The target is eL18, a protein of the large ribosomal subunit in archaea. The site is a mostly helical surface where a hydrophobic patch lies among charged side chains, many of them arginines.

Target sequence: MRKSRKNVVILGIIEDIIKRSHRDNSKMWREIARRLSRSASRSAEVNISRIARYTSESDVVAVPGKVLGSGIINHKVTVAAYAFSKKAREKIMNSGGECLSLTELAGRIPEGKGIRIME

Starting nanobody (VHH), numbered sequentially along its chain: QVQLVESGGGLVQPGGSLRLSCAASRSIDDLFEMGWYRQAPGKERESVASHFVVGITFYADSVKGRFTISRDNAKNTVYLQMNSLKPEDTAVYYCTTESLDSGPESWGQGTQVTVSS

The two are predicted to dock like this:
Amino acid sequence: MRKSRKNVVILGIIEDIIKRSHRDNSKMWREIARRLSRSASRSAEVNISRIARYTSESDVVAVPGKVLGSGIINHKVTVAAYAFSKKAREKIMNSGGECLSLTELAGRIPEGKGIRIME
Amino acid sequence: QVQLVESGGGLVQPGGSLRLSCAASRSIDDLFEMGWYRQAPGKERESVASHFVVGITFYADSVKGRFTISRDNAKNTVYLQMNSLKPEDTAVYYCTTESLDSGPESWGQGTQVTVSS
């Protein structure tokens, strides 16, 4: 993926996360940036069912990719991702959780402690 | 595993210049980051400069404006141009890489830079 043809939006997010991870000395955010820098064919796509299966109440999750709406979740989670489908956003919010951009979560938890990376 | 070989170190007077090279054993196109660290006697290793796959670079504050990192993908080589050298730049300089895929970072053996009158 050395000559990635990623669109300007995702390149901007990657650059921001790299800068933040460097400033805050965060291995977690550096890992998110590394995974986002991979080719589009390797981009994460995580369904609600997977989030529900591997999280507990009040967990914080970062997805280096998209969150899709298949499945059911019955507990509150904070999820940050590059993008959410409409259904995914609704399901997370209806269970008391939050949908954030990756840069918003990096602003709240700069060192990335306690955040699970899912893909 | 990427093997890295540094060269270009040596003895130079204050105010002088050196160009360090880091030759990689395989294509550097798949690397998330290539960078330079240095370690002076009795001190911890510190980051000097980094070049990321998306094109951004970072420099330690102590070297900004004096050092420039660059890449030559055709030669699988990363360079550190060091200008306006000071005695406090004296250290062993190490090249490092991190790939886009999982795996440990790779380090070179180091090259000595000595800045002395």

However plausible they look, all structures and binding effects here are computed, not measured.

## Trial 1: Two aspartates

What does D29L+D101E do, when binder Asp29 has no steady contact and Asp101 makes a salt bridge to target Arg42 and a backbone hydrogen bond to Arg34? Predicted affinity is higher, and both replacements carry forward. Glu101 keeps those contacts and adds a backbone hydrogen bond to target Arg38, while Leu29 finds no steady partner. Glutamate's longer reach may help, though neither replacement is tested alone.

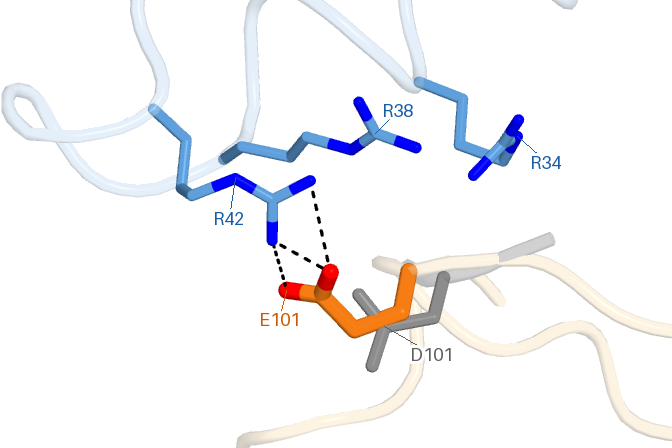
D101E beside target Arg34, Arg38 and Arg42, with the old side chain gray, the new one orange and target residues blue. The close-ups each come from a single predicted structure, whose polar contacts are dashed; the discussion ignores those that don't recur across predictions.

## Trial 2: Methionine and glycine

Binder Ile56 rests against target Glu15 and Ile18, while Leu100 touches Ser37 and hydrogen-bonds through its backbone to Arg34 and Arg38. How does I56M+L100G fare? It comes out far behind in the prediction, with no reliable bound arrangement. Both replacements add flexibility, which may loosen the packing.

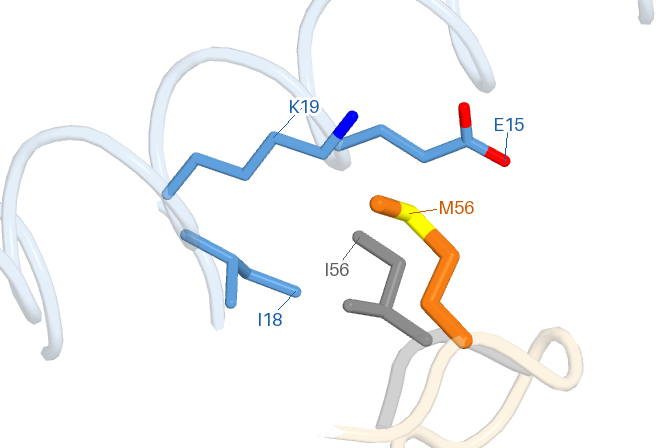
I56M overlaid on the earlier pose, with target Glu15, Ile18 and Lys19.

## Trial 3: Opposite charges

What follows from F52D+S102R, where binder Phe52 lies against target Ile18 and Ser102 grazes Arg34? The predicted effect is strongly negative, and the binder's placement becomes uncertain. Aspartate probably suits the hydrophobic Ile18 poorly, and the added arginine may repel Arg34.

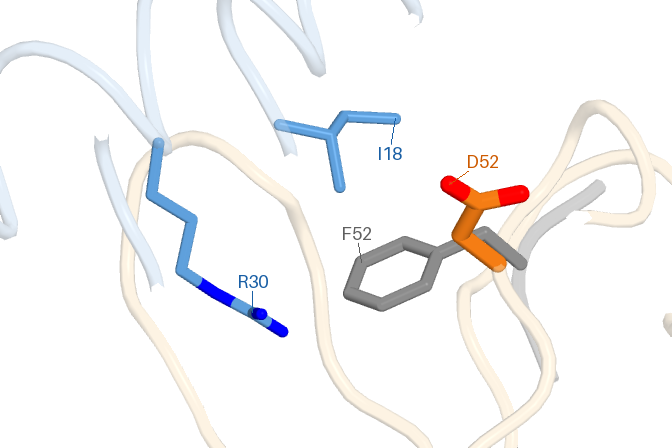
F52D overlaid on the earlier pose, with target Ile18 and Arg30.

## Trial 4: Leucine and lysine

And F52L+L100K, which alters the binder's ring on target Ile18 and its leucine on Ser37? Predicted affinity is much lower, and no convincing complex forms. Leucine may not fill the ring's space, while lysine brings positive charge near the target's arginines.

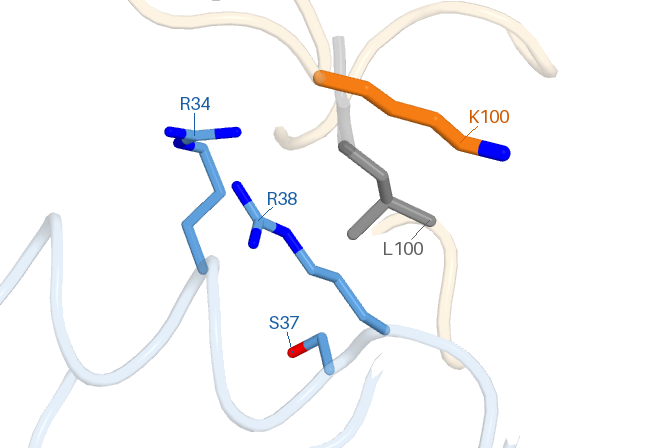
L100K with target Arg34, Ser37 and Arg38.

## Trial 5: Two phenylalanines

Binder Phe32 spans target Ile18, Arg30, Ala33, Arg34 and Ser37, sharing Ile18 with Phe52. What happens with F32E+F52G? The pair is predicted to be very damaging and leaves the pose unresolved. Any attraction between glutamate and the arginines apparently cannot make up for two missing rings.

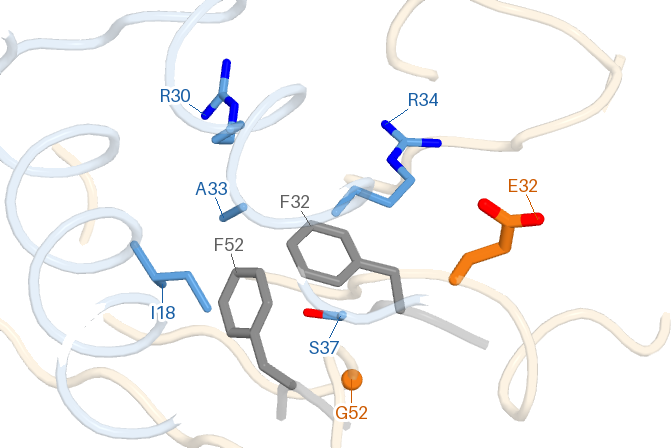
F32E+F52G with target Ile18, Arg30, Ala33, Arg34 and Ser37.

## Trial 6: Threonine and lysine

How does I56T+S102K compare, given that binder Ile56 meets target Glu15 and Ile18 and Ser102 only brushes Arg34? It is predicted to be tolerated, with little change, and is not kept. Thr56 touches target Ile18 and Lys19, Lys102 stays peripheral, and binder Glu101 loses its backbone bond to Arg34. Threonine's branched shape may let it stand in for isoleucine.

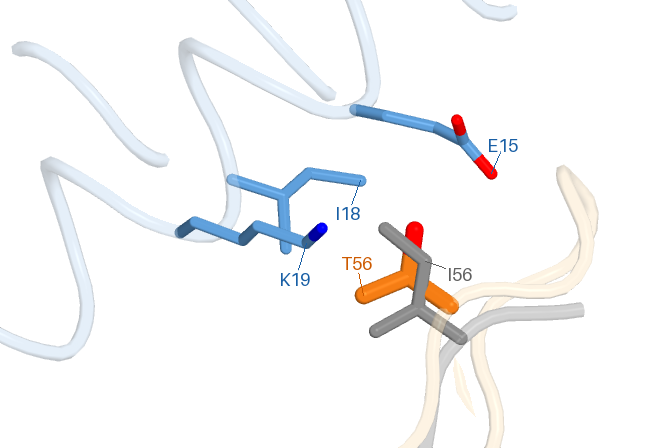
I56T with target Glu15, Ile18 and Lys19.

## Trial 7: Glutamine and lysine

What about F32Q+I56K, replacing two binder residues that both touch target Ile18? The modelled interaction gets much weaker, without a dependable pose. Polar side chains probably cover this hydrophobic spot poorly, even with target Glu15 near the lysine.

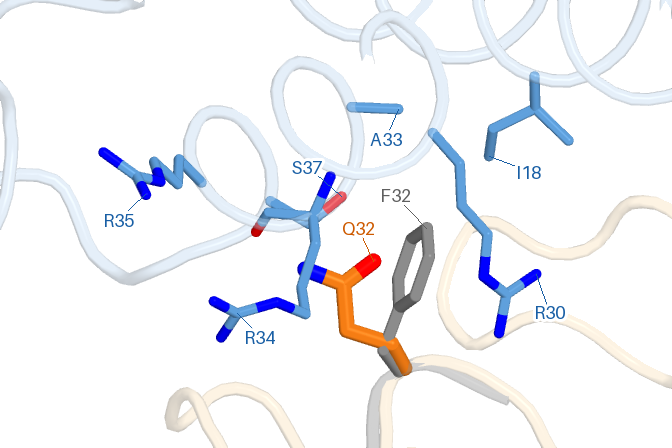
F32Q overlaid on the earlier pose, with target residues including Ile18, Ala33 and Arg34.

## Trial 8: Tyrosine and leucine

Binder Phe32 reaches from target Ile18 to Ser37, and Phe58 covers Ile18, Lys19 and His22. Where does F32Y+F58L land? It comes out far behind in the prediction. Tyr32 loses target Ile18 and Arg30, Leu58 keeps the same partners, and binder Leu100 trades its Arg38 hydrogen bond for packing. The hydroxyl may displace the ring, though the smaller Leu58 could also matter.

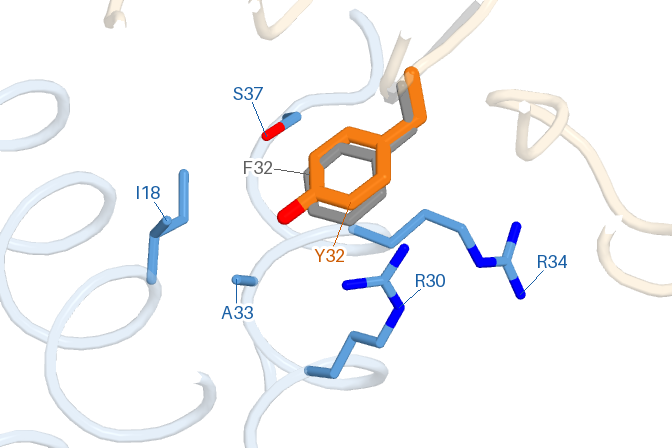
F32Y with target Ile18, Arg30, Ala33, Arg34 and Ser37.

## Trial 9: Along CDR3

What comes of L100H+S102T, at the binder's leucine on target Ser37 and its serine near Arg34? Predicted affinity is far lower. His100 gains a hydrogen bond to Ser37 but loses the backbone bond to target Arg38, and Thr102 only skims the surface. A new polar bond may not repay the cost of shedding water.

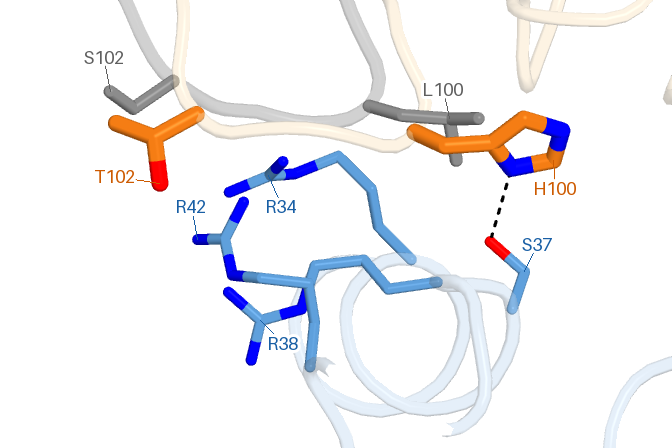
L100H+S102T with target Arg34, Ser37, Arg38 and Arg42.

## Trial 10: Leucine and serine

Binder Phe32 makes broad contact around target Ala33, whereas Val53 just grazes Ser37. What does F32L+V53S bring? The predicted effect is sharply negative. Leu32 retains only target Arg30 and Arg34, and binder residues 100 and 101 lose their backbone bonds to Arg34, although Ser99 gains one. The ring may help seat CDR3.

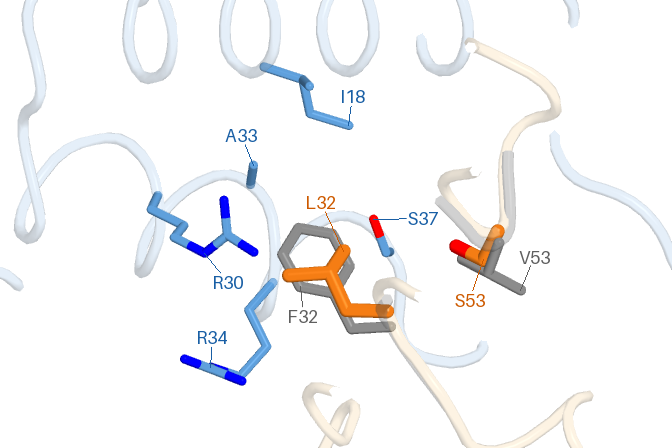
F32L+V53S with target Ile18, Arg30, Ala33, Arg34 and Ser37.

## Trial 11: Larger side chains

How does the site respond to F32Y+L100W, which enlarges two binder residues contacting target Arg34 and Ser37? The modelled interaction gets far weaker, and no clear pose emerges. Crowding between the two is a plausible cause.

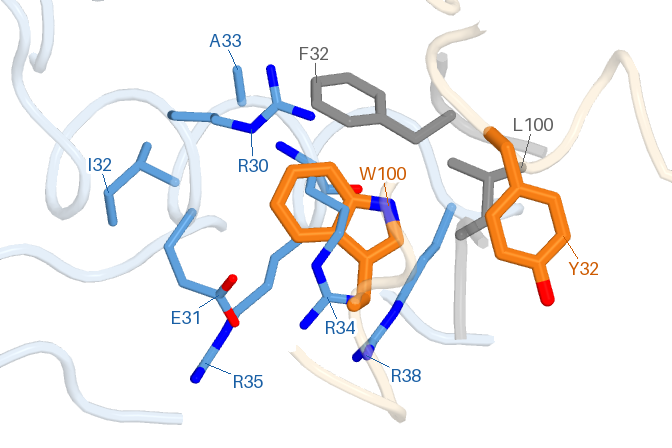
F32Y+L100W overlaid on the earlier pose, with target residues including Arg30, Arg34 and Arg38.

## Trial 12: A ring and a charge

With binder Phe52 on target Ile18 and Glu101 paired with Arg42, what does F52L+E101Q do? It is predicted to be highly damaging, with the binder's position in doubt. Glutamine cannot form the salt bridge, but F52L also appears in trial 4, so the missing charge may not be the cause.

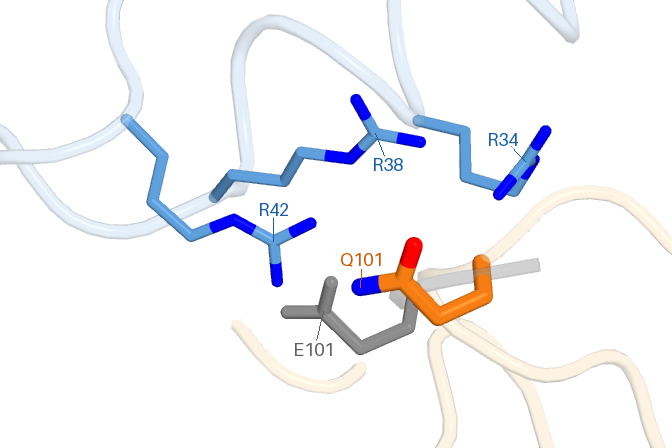
E101Q with target Arg34, Arg38 and Arg42.

## Trial 13: Leucine and aspartate

Binder Val54 touches target Leu11 and Ile14, and Ser99 brushes Arg34. Does V54L+S99D change anything? Predicted affinity is about the same, and the best design so far stays. Leu54 keeps both partners, but the pose shifts. Binder Tyr37 and Ser47 reach target His22, while Phe58 leaves Ile18 and Lys19 and Phe32 leaves Ser37. Gains and losses may cancel.

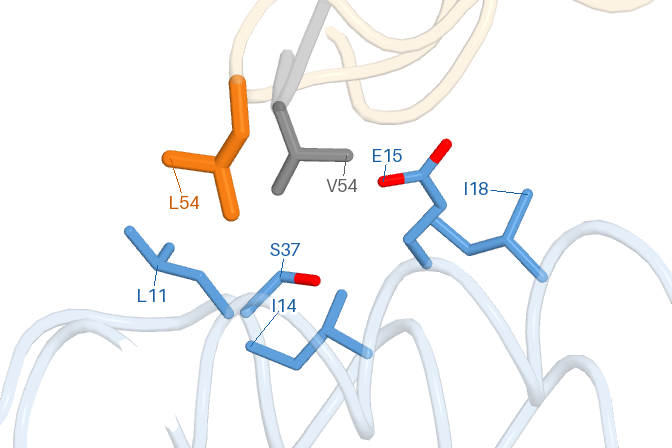
V54L with target Leu11, Ile14, Glu15, Ile18 and Ser37.

## Trial 14: Methionine and glutamine

What of F58M+L100Q, replacing the binder's ring on target Ile18, Lys19 and His22 and its leucine on Ser37? It comes out well behind in the prediction. Met58 loses Ile18, although Gln100 hydrogen-bonds to the Ser37 backbone and binder Glu101 gains a salt bridge to target Arg38. Hydrophobic packing seems worth more here than extra polar contacts.

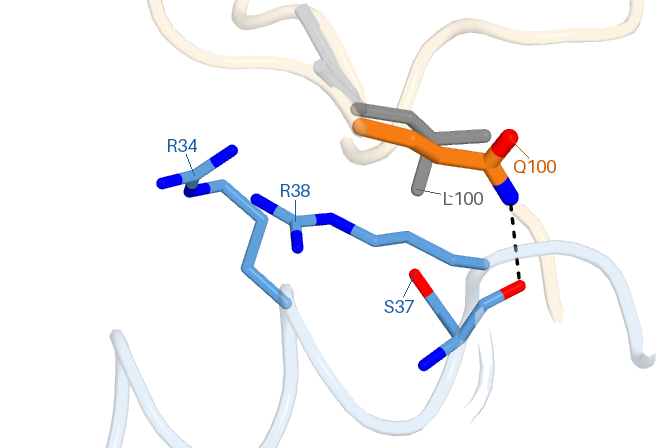
L100Q with target Arg34, Ser37 and Arg38.

## Trial 15: Isoleucine and lysine

Binder Phe32 presses against target Arg34 and its neighbours, while Ser99 scarcely reaches that arginine. How does F32I+S99K fare? Predicted affinity is much lower, with no trustworthy pose. Isoleucine probably cannot mimic a flat ring, and lysine may repel Arg34.

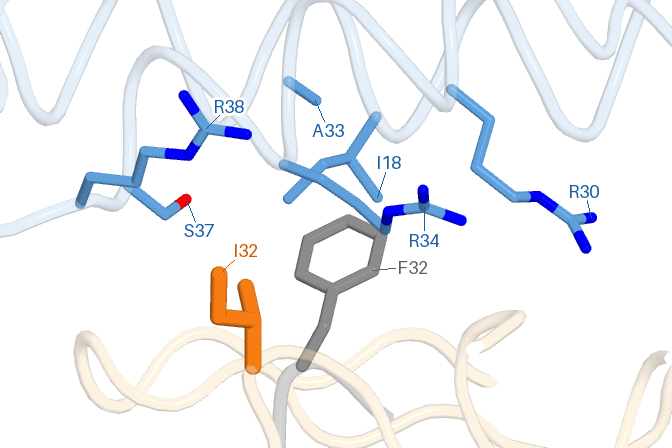
F32I with target residues including Ile18, Arg30, Ala33 and Arg34.

## Trial 16: Alanine and arginine

Binder Glu33 forms a salt bridge with target Arg30, and Pro104 has no steady contact. What does E33A+P104R do? It is predicted to be advantageous and becomes the best design so far. Binder Ala33 hardly reaches Arg30, and Arg104 has no steady partner. Binder Glu98 loses its salt bridge to target Arg34, Val54 gains Glu15, and Leu100 swaps its Arg38 hydrogen bond for packing. These contacts do not clearly explain the gain.

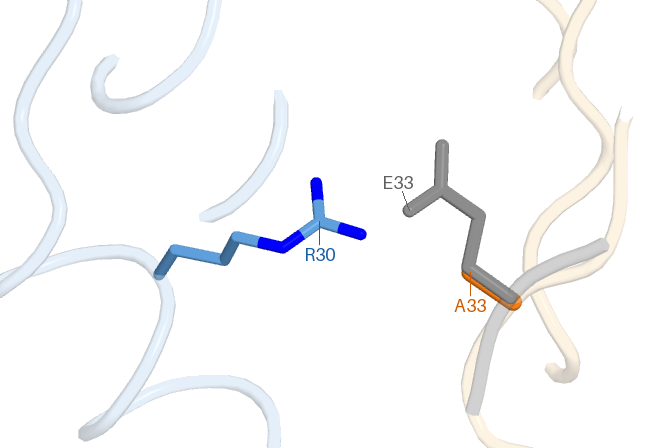
E33A with target Arg30.

## Trial 17: Two arginines

Binder Ala33 now grazes target Arg30, while Phe52 rests on Ile18 and Arg30. What follows from A33R+F52R? The predicted effect is strongly negative, and the model settles on no pose. Repulsion from Arg30 and lost cover over Ile18 are both likely.

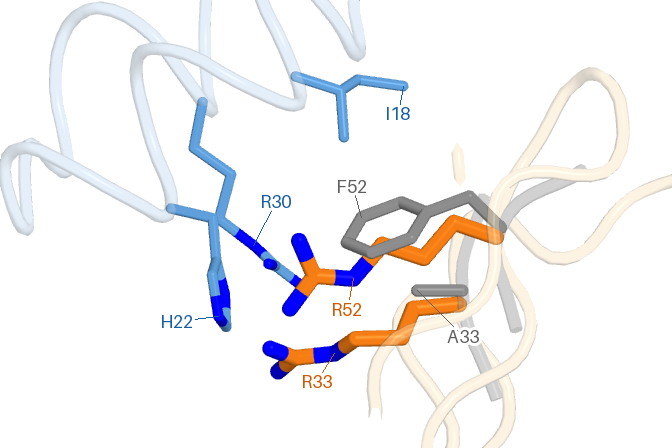
A33R+F52R overlaid on the earlier pose, with target Ile18, His22 and Arg30.

## Trial 18: Isoleucine and proline

How about L29I+V53P, where binder Leu29 brushes target Met1 and Arg2 and Val53 lies against Met1? The modelled interaction gets much weaker. Neither new residue holds a steady contact, the pose shifts, and binder Phe32 loses target Ile18, Arg30 and Ala33. Proline may reshape CDR2.

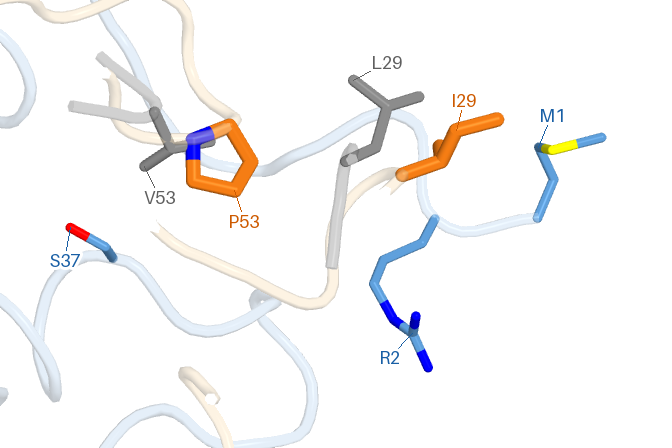
L29I+V53P with target Met1, Arg2 and Ser37.

## Trial 19: Phenylalanine and leucine

Binder Leu31 has no steady contact, and Val54 touches target Ile14 and Glu15. Where does L31F+V54L land? It comes out ahead in the prediction and is kept. Phe31 has no steady partner, but Leu54 covers target Met1, Leu11, Ile14 and Glu15. Binder Leu29 and Leu100 also engage Met1, while Phe32 loses Arg30. Leucine may fill this patch better, but V54L brings no net gain in trial 13, so the accompanying replacements probably matter.

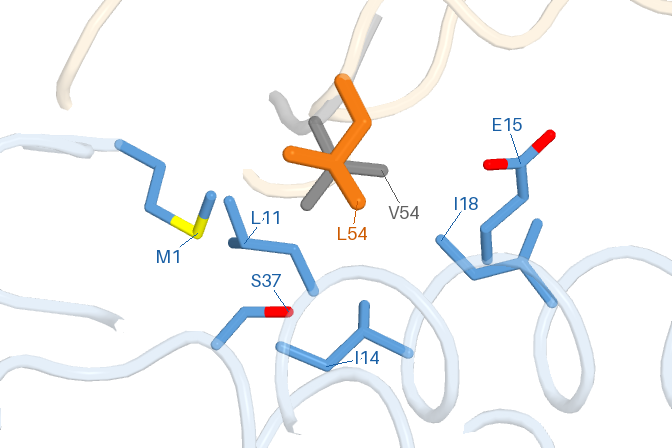
V54L with target residues including Met1, Leu11, Ile14 and Glu15.

## What this target wants

The best design overall carries D29L+L31F+E33A+V54L+D101E+P104R, with a confidently modelled interface and far higher predicted affinity than the start.

Its sequence: QVQLVESGGGLVQPGGSLRLSCAASRSILDFFAMGWYRQAPGKERESVASHFVLGITFYADSVKGRFTISRDNAKNTVYLQMNSLKPEDTAVYYCTTESLESGRESWGQGTQVTVSS

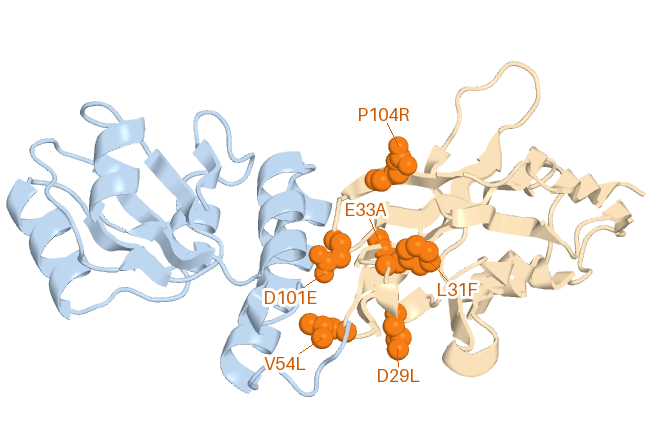
The whole final complex, with the target pale blue, the binder pale orange and side chains that differ from the start as orange spheres.

The predictions favor phenylalanines at binder positions 32, 52 and 58, gathered around target Ile18, and leucine at 100 against target Ser37 and Arg38. Every variant altering one of these falls far behind, though always alongside a second replacement. Nearby, they favor leucine at binder position 54 in the final setting and accept isoleucine or threonine at 56.

Binder Glu98 and Glu101 supply acidic partners for target Arg30 and Arg42, whereas the salt bridge from binder position 33 appears dispensable. The predictions argue against trading hydrophobic packing for polar contacts, resizing the ring at 32, placing proline at 53, or putting positive charge directly against the target's arginines, although such charge can be accommodated at the peripheral positions 102 and 104.